# Reading an antibody interface on a Motilimonas DUF6572 protein

The target was a DUF6572 domain-containing protein from Motilimonas, possibly a single domain of it. Its site was a mostly helical surface that mixed exposed hydrophobic side chains with amides and charges.

Target sequence: MSIEQIDQIDLISIDQANETLVLTILDTLPWDDEDVHLFALQCKINKYLDFIKTGEVYQAEPEAQGMRMAIELICKYRPHQAATEFLAKVETMLYDDTRVKFNYGPNLSTGYLDADS

Starting antibody Fv: VH: EVQLQESGPSLVKPSQTLSLTCSVTGDSFTRFQRSWIRKFPGNKLEYMGYIDFLGGTYYHPSLKSRISITRDTSKNQYYLQLNSVTTEDTATYYCARIPVEYWGQGTSVTVSS VL: DIVLTQSPATLSVTPGDSVSLSCRASQSVGSNLHWYQQKSHESPRLLIKYASTLESGIPSRFSGSGSGTDFTLSINSVETEDFGMYFCQQLYTPSLTFGGGTKLEIK

A model of the two together, with the target as the first chain:
Amino acid sequence: MSIEQIDQIDLISIDQANETLVLTILDTLPWDDEDVHLFALQCKINKYLDFIKTGEVYQAEPEAQGMRMAIELICKYRPHQAATEFLAKVETMLYDDTRVKFNYGPNLSTGYLDADS
Amino acid sequence: EVQLQESGPSLVKPSQTLSLTCSVTGDSFTRFQRSWIRKFPGNKLEYMGYIDFLGGTYYHPSLKSRISITRDTSKNQYYLQLNSVTTEDTATYYCARIPVEYWGQGTSVTVSS
Amino acid sequence: DIVLTQSPATLSVTPGDSVSLSCRASQSVGSNLHWYQQKSHESPRLLIKYASTLESGIPSRFSGSGSGTDFTLSINSVETEDFGMYFCQQLYTPSLTFGGGTKLEIK
């Protein structure tokens, strides 16, 4: 599952070392249509926050009780300047409002891929 | 429970500014895109625009020169301003969130001398 | 803007009939299409989200199908409370748009 399925959670994992439940967004979209891409991302993040707020996260992963929460955006393609500015604002807003940590980056095994290949 | 309530004048004169308020309760105000939608006589719906959870705005191109959507997070309110109204702006105005699963009751606005 | 064309404009049926309403998009919206019902003097009500997901509290006689450009709302065995306006809406682009509506009326 990926960012194109806005109404779904792509991956759930536990970072035991940091006692953190990690909800991962798999972002398979290129950045050539920024407005569509960023709109989809906003909607996906809202779904993830609702998943936490309603307690569905604890039904899916009972071990998460008492843990910190994080959302991780794994991008197939490198975000450009406007997208990185948007993502920095998301990080600040989520932590200030909900204490949910947000970060983004490539798949560590493959790095970012080339959209024109 | 989520509740959205529109408020403002029901009559506005042509060339004036229409100002409406949406009061939000039972919902995290800053997480969702907050929007304004209007229904014209004849049942046509128009999506006017929204303010996102970061305070960024999007406006329908036909309204972009006249519309402003703002918010006050301390009051859990967001606002519509539509400048230079004409009789063609007569409609029922709704506030809503995206996805549009919660609608306000709507407020009828007539633009007339 | 993405134009949503709904057909038919009016559909006259007898309670108990099964019906299908069409929404066609001017370009692909994937599954990013919602269906709403609006009865006289009421606010719109979300029926189907993301083309095929039934909203909580909506009767199972409603269903949605399609992706890309062609979408269908189906009502199995229409009931008297189902008469009213039906709208589709795309949320693929930030410039959200509605279809022109289909009026479902008693024959």

All structures were computed, and every verdict on binding was a prediction from a modeled interface, not a measurement. Binder residues carry H: or L: for the heavy or light chain, target residues have no prefix, and numbering is sequential along each chain. Each mutant was built on, and compared with, the best design so far.

## H:R31Q/L:T93Y

H:Arg31 paired with Asp50, lay against Leu49 near Lys53, and hydrogen-bonded to Asn46 through the backbone. L:Thr93 grazed Val36 and Phe39. The mutations were predicted to be harmless but brought no gain, and were not kept. H:Gln31 made only glancing contacts, a loss perhaps offset by L:Tyr93 resting on Val36.

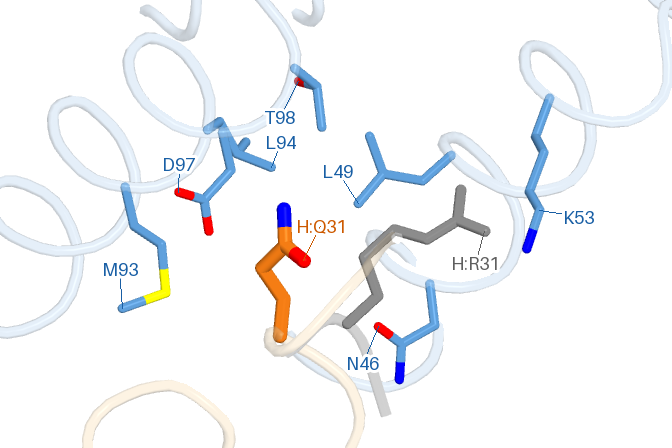
H:R31Q near Asn46, Leu49 and Thr98, with the old side chain gray, the new one orange and target residues blue. Only one of the repeated predictions is pictured each time, with dashes for its possible hydrogen bonds; the text goes by what most predictions agree on, which may be fewer bonds.

## H:D52N/H:F53L

Both original residues leaned on Gln42, and H:Phe53 also reached Asn46 and Val90. This mutant was expected to reduce affinity sharply. It could not be placed reliably on the target, so no contacts explained the drop.

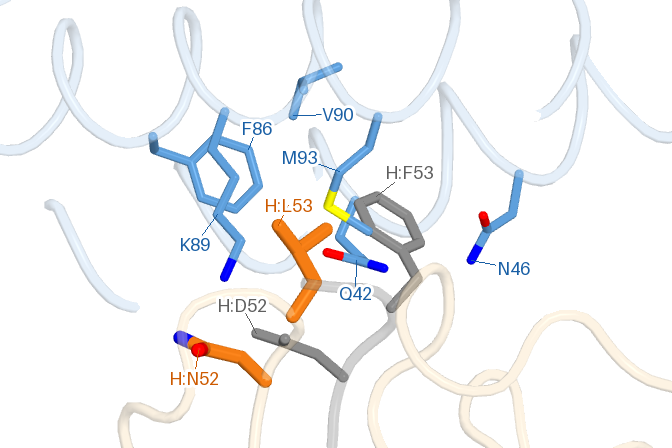
H:D52N/H:F53L beside Gln42, Asn46, Phe86 and Val90.

## H:D52S/L:K49H

H:Asp52 sat against Gln42, while the framework residue L:Lys49 brushed Asp7. Replacing them was predicted to be very harmful. Again the binding geometry was uncertain, and neither mutation could be singled out.

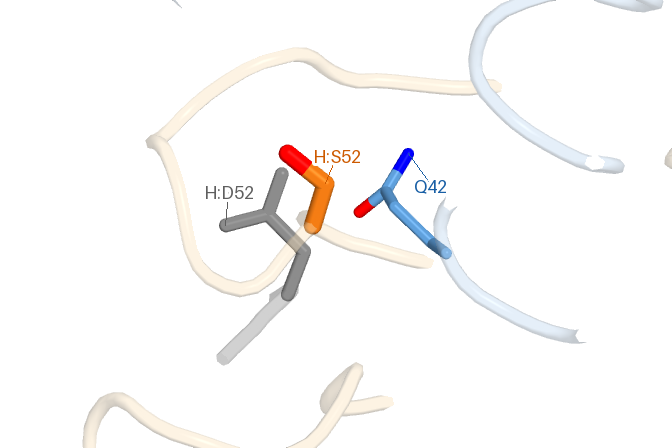
H:D52S next to Gln42.

## H:F53L/L:Y50N/L:L96V

H:Phe53 spanned Gln42, Asn46 and Val90, L:Tyr50 covered Ile6 and Asp7, and L:Leu96 met Phe39. The combination was expected to reduce affinity. H:Leu53 shifted to Met93, L:Asn50 hydrogen-bonded to Asp7 but left Ile6, and L:Val96 stayed on Phe39. Shrinking three side chains at once may have cost too much packing.

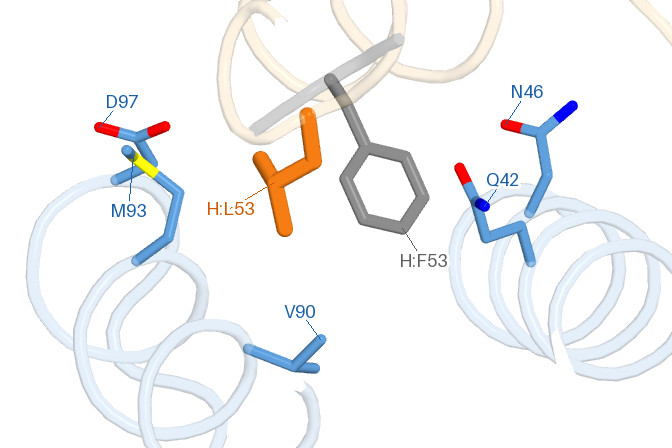
H:F53L among Gln42, Asn46, Val90 and Met93.

## H:R31S/H:D52N/L:Y50R/L:Y92D

H:Arg31 engaged Asn46, Leu49 and Asp50, and H:Asp52 touched Gln42. L:Tyr50 lay over Ile6 and Asp7, and L:Tyr92 over Val36. Together the mutations were predicted to be harmful, leaving the starting design in place. H:Ser31 hydrogen-bonded to Asp97, but L:Asp92 made no lasting contact and H:Gln33 lost its bonds to Gln42 and Asn46. A carboxylate was probably a poor partner for hydrophobic Val36.

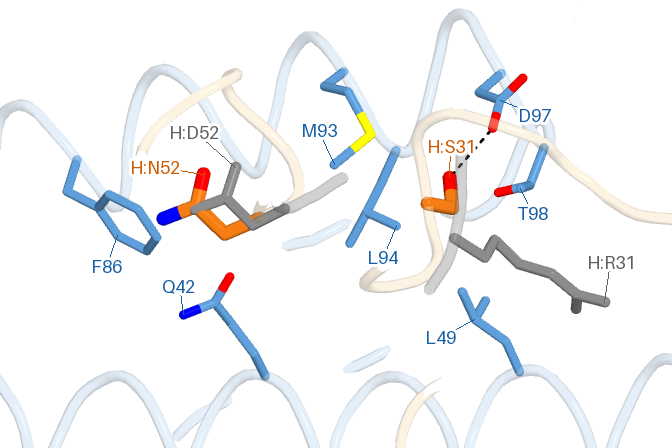
H:R31S/H:D52N with Gln42, Leu49 and Asp97.

## H:D52N/H:L54V/H:G56E

In CDR-H2, H:Asp52 touched Gln42, H:Leu54 nestled among Phe86, Lys89, Val90 and Met93, and H:Gly56 had no regular partner. This mutant was expected to enhance affinity and became the best design so far. H:Asn52 hydrogen-bonded to Gln42, H:Val54 gave up only Met93, and H:Glu56 formed a salt bridge with Lys89. The new polar pairings plausibly helped, though their shares could not be separated.

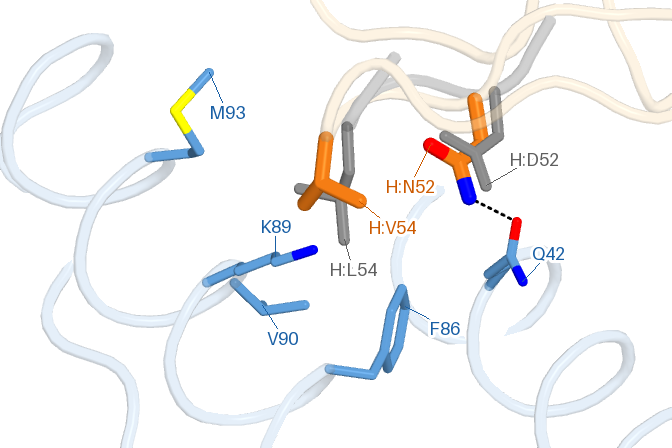
H:D52N/H:L54V facing Gln42, Phe86, Lys89 and Val90.

## H:F29L/H:F32A/H:Q33N/H:Y58H

H:Phe32 pressed on Asn46 and Asp50, and H:Gln33 on Gln42, whereas H:Phe29 and H:Tyr58 made no sustained target contact. The set was predicted to be helpful and was carried forward. H:Ala32 only skimmed Asn46, and H:Asn33 took over the Gln42 hydrogen bond from H:Asn52. H:Arg31 regained its backbone bond to Asn46, and H:Pro99 reached Cys43. Smaller side chains may have let CDR-H1 settle against the helix.

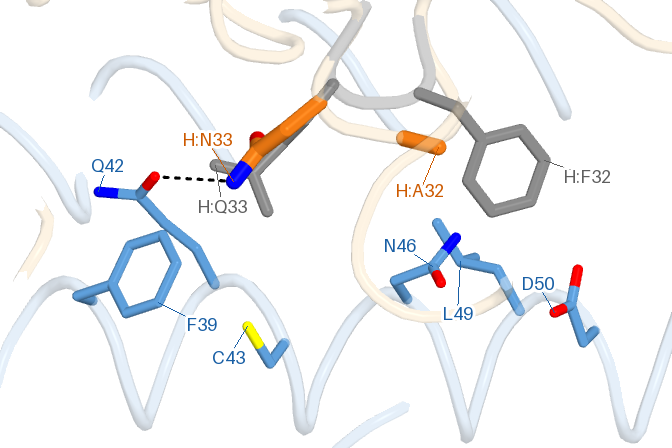
H:F32A/H:Q33N alongside Gln42, Cys43, Asn46 and Asp50.

## H:T30V/H:I98A

H:Thr30 touched Met93 and hydrogen-bonded to Asp97, while H:Ile98 rested on Phe39. Affinity was expected to stay about the same, and neither mutation was retained. H:Val30 lay against Met93 and Asp97, and H:Ala98 merely grazed Asn46. The hydroxyl bond and this particular Phe39 contact therefore seemed dispensable.

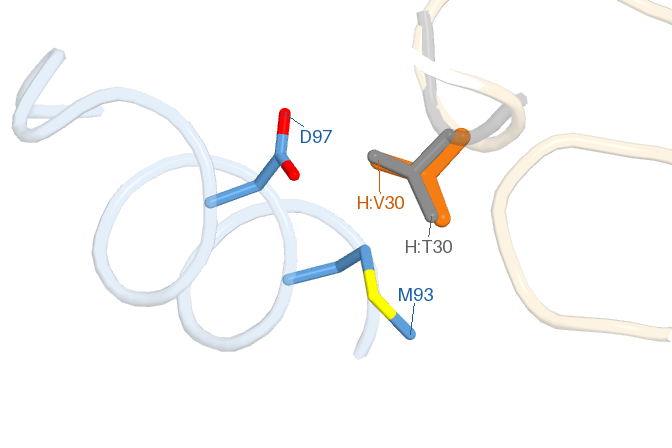
H:T30V beside Met93 and Asp97.

## H:R34W/L:S31N

Neither H:Arg34 nor L:Ser31 touched the target consistently. The pair was predicted to be helpful and joined the best design so far. H:Trp34 still had no stable target partner, L:Asn31 brushed Glu4, and H:Asn33 added packing against Gln42. These small changes did not clearly explain the gain, and an effect on loop shape was only a possibility.

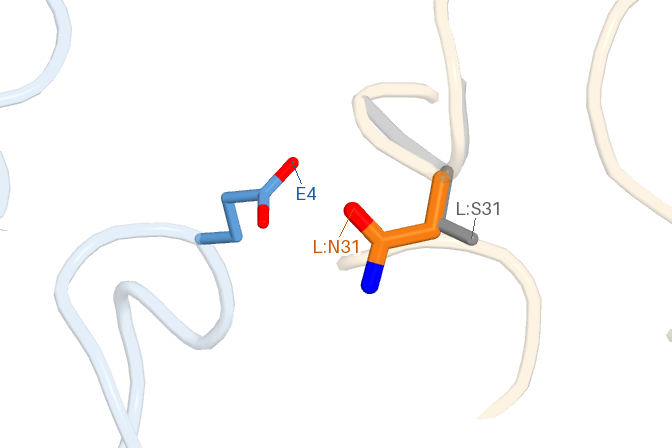
L:S31N near Glu4.

## H:E56G/L:T93L

H:Glu56 held the salt bridge to Lys89, and L:Thr93 skimmed Val36 and Phe39. Changing both was expected to reduce affinity. H:Gly56 lost the bridge while L:Leu93 kept the same faint contacts, making the missing charge pair the likelier cause.

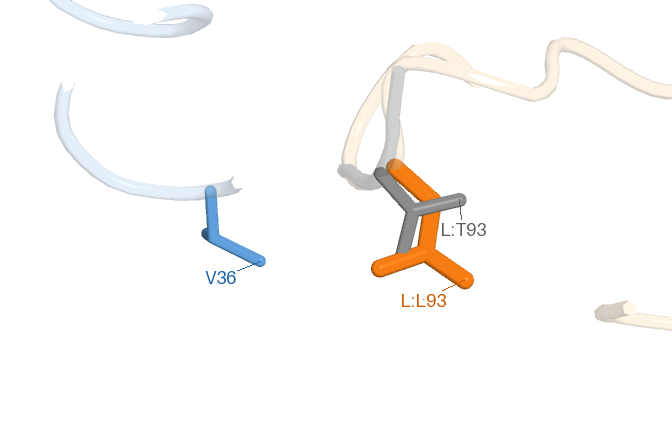
L:T93L next to Val36.

## H:F53L/L:L91Q

By now H:Phe53 sat on Gln42 and Ile45, and L:Leu91 scarcely reached Phe39. The mutations were expected to enhance affinity, and both were kept. H:Leu53 bridged Gln42 and Phe86, L:Gln91 settled against Phe39, and H:Arg97 gained a hydrogen bond to Asn46. H:F53L had appeared earlier in two mutants predicted to be harmful, so its value probably depended on the surrounding residues.

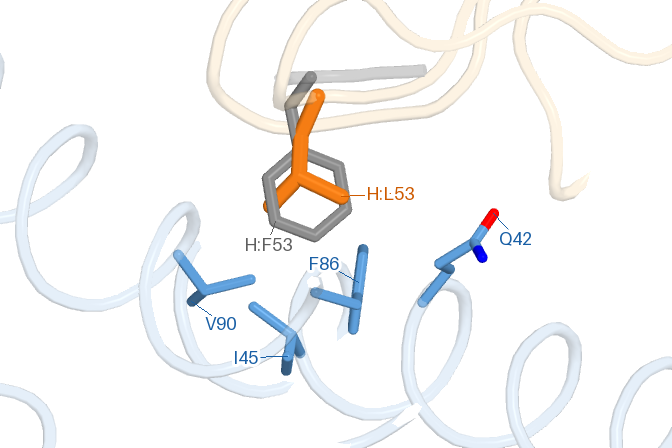
H:F53L among Gln42, Ile45, Phe86 and Val90.

## H:E56R/L:L96N

H:Glu56 paired with Lys89, and L:Leu96 lay against Phe39. This mutant was predicted to be severely harmful. H:Arg56 put a positive charge beside Lys89, L:Asn96 hardly reached Phe39, and L:Gln91 lost its packing there. Charge repulsion and poorer burial of the ring likely compounded each other.

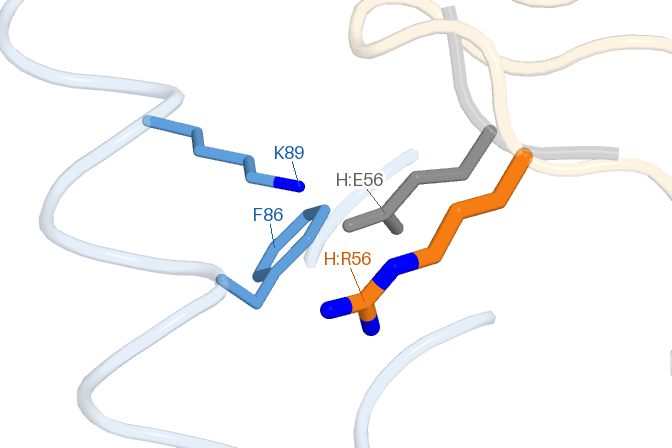
H:E56R with Phe86 and Lys89.

## H:R31Y/L:Y50L

H:Arg31 made its backbone bond to Asn46 and lay along Leu49 and Thr98, while L:Tyr50 covered Ile6 and Asp7. The exchange was expected to reduce affinity. L:Leu50 kept both partners, and H:Tyr31 touched Leu49, Lys53 and Thr98. However, Asn46 lost its bonds to both that position and H:Arg97, suggesting that the ring disturbed the polar center.

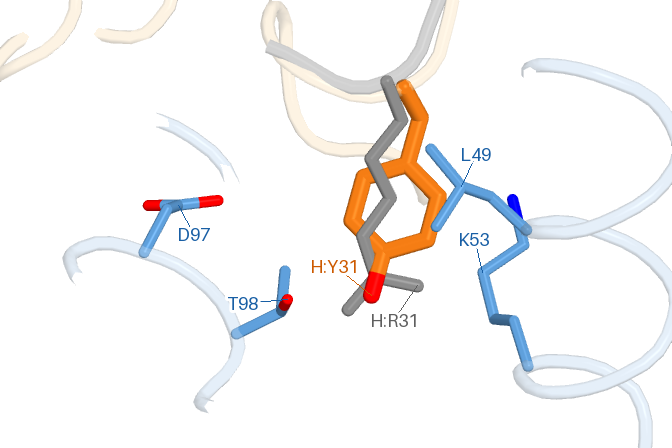
H:R31Y near Leu49, Lys53 and Thr98.

## H:D27L/H:T30V

H:Asp27 formed a salt bridge with Lys53 but also sat near Asp50. H:Thr30 touched Met93 and hydrogen-bonded to Asp97. Predicted to be harmless but no better, the mutant was set aside. H:Leu27 leaned on Lys53, and H:Val30 on Met93 and Asp97. Relief of the Asp50 repulsion may have balanced the lost polar bonds.

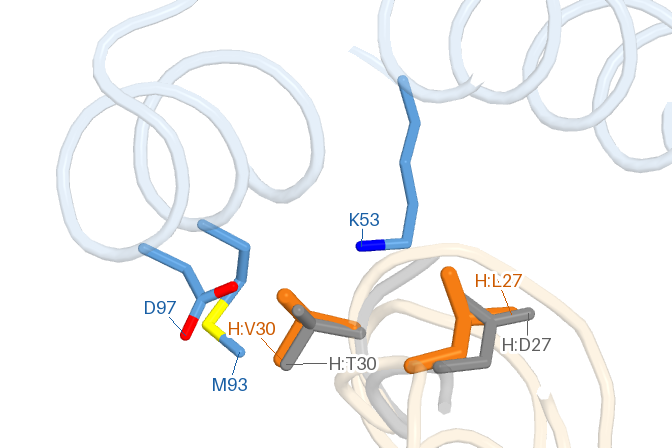
H:D27L/H:T30V beside Lys53, Met93 and Asp97.

## H:A32S/H:V54L

H:Ala32 rested on Asn46, and H:Val54 on Phe86, Lys89 and Val90. Enlarging them was predicted to be harmful. H:Ser32 hydrogen-bonded to Asn46 and H:Leu54 reached Met93, but H:Arg97 lost its Asn46 bond and H:Leu53 left Phe86. The new contacts apparently displaced more useful ones.

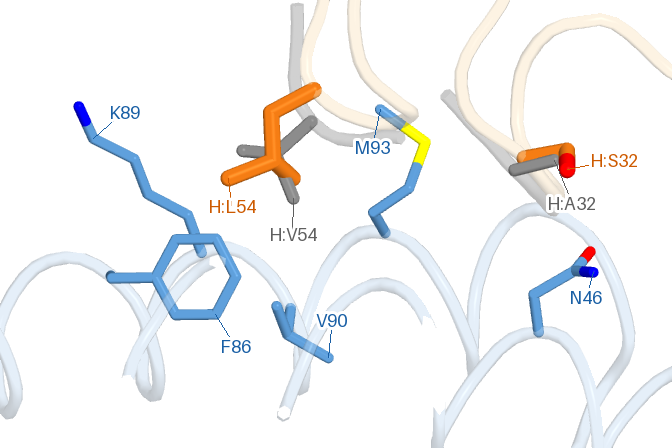
H:A32S/H:V54L facing Asn46, Phe86, Val90 and Met93.

## H:D27L/H:Y50H/H:L53Y/L:Y92D

H:Asp27 paired with Lys53, H:Tyr50 met Phe39, H:Leu53 touched Gln42 and Phe86, and L:Tyr92 covered Val36. These mutations were expected to reduce affinity greatly. No dependable arrangement of the complex emerged, so the cause stayed unresolved.

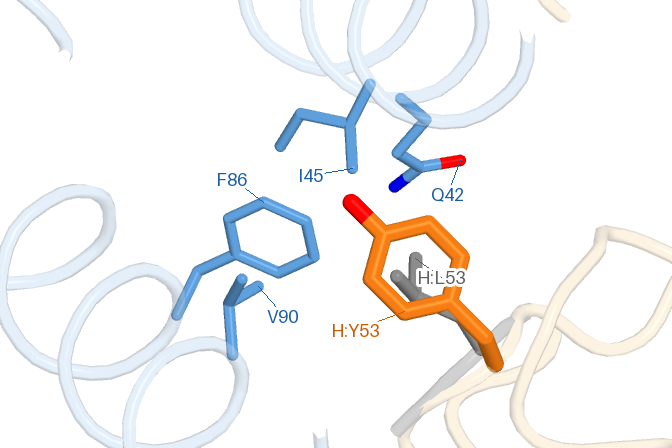
H:L53Y among Gln42, Ile45, Phe86 and Val90.

## The final design and what the target favored

The overall best design carried H:F29L/H:F32A/H:Q33N/H:R34W/H:D52N/H:F53L/H:L54V/H:G56E/H:Y58H and L:S31N/L:L91Q. It was predicted to bind far better than the starting Fv, with a confidently modeled interface.

Final sequence: VH: EVQLQESGPSLVKPSQTLSLTCSVTGDSLTRANWSWIRKFPGNKLEYMGYINLVGETHYHPSLKSRISITRDTSKNQYYLQLNSVTTEDTATYYCARIPVEYWGQGTSVTVSS VL: DIVLTQSPATLSVTPGDSVSLSCRASQSVGNNLHWYQQKSHESPRLLIKYASTLESGIPSRFSGSGSGTDFTLSINSVETEDFGMYFCQQQYTPSLTFGGGTKLEIK

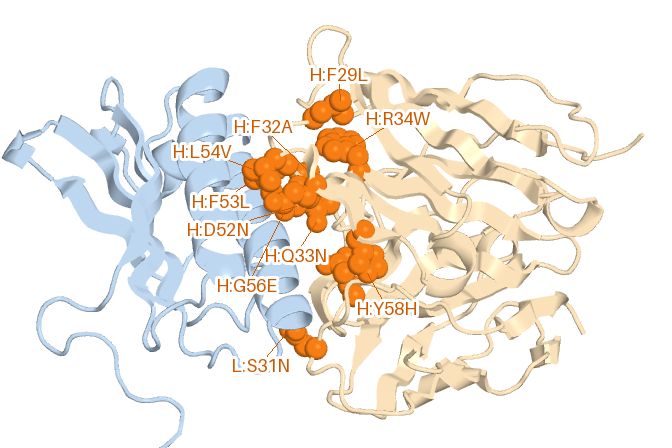
The final complex, with the target pale blue, the binder pale orange and the mutated side chains as orange spheres.

At the center, the predictions favored hydrogen-bonding partners for two target amides, H:Asn33 for Gln42 and H:Arg97 for Asn46, with a small H:Ala32 alongside. H:Arg97 also paired with Asp50, and H:Arg31 added a backbone bond to Asn46. On one flank, the Phe86 and Val90 patch suited compact aliphatic residues, H:Leu53 and H:Val54, with acidic H:Glu56 facing Lys89. On the other, H:Tyr50, H:Ile98, L:Gln91, L:Pro94 and L:Leu96 surrounded Phe39, while L:Tyr92 covered Val36.

Because mutations always came in groups, single-position preferences remained inferences. The models tolerated hydrophobic replacements for H:Asp27 and H:Thr30. They disfavored mutants that removed or reversed the charge opposite Lys89, shortened L:Leu96, put an acid beside Val36, or added bulk at the expense of the hydrogen bonds to Asn46.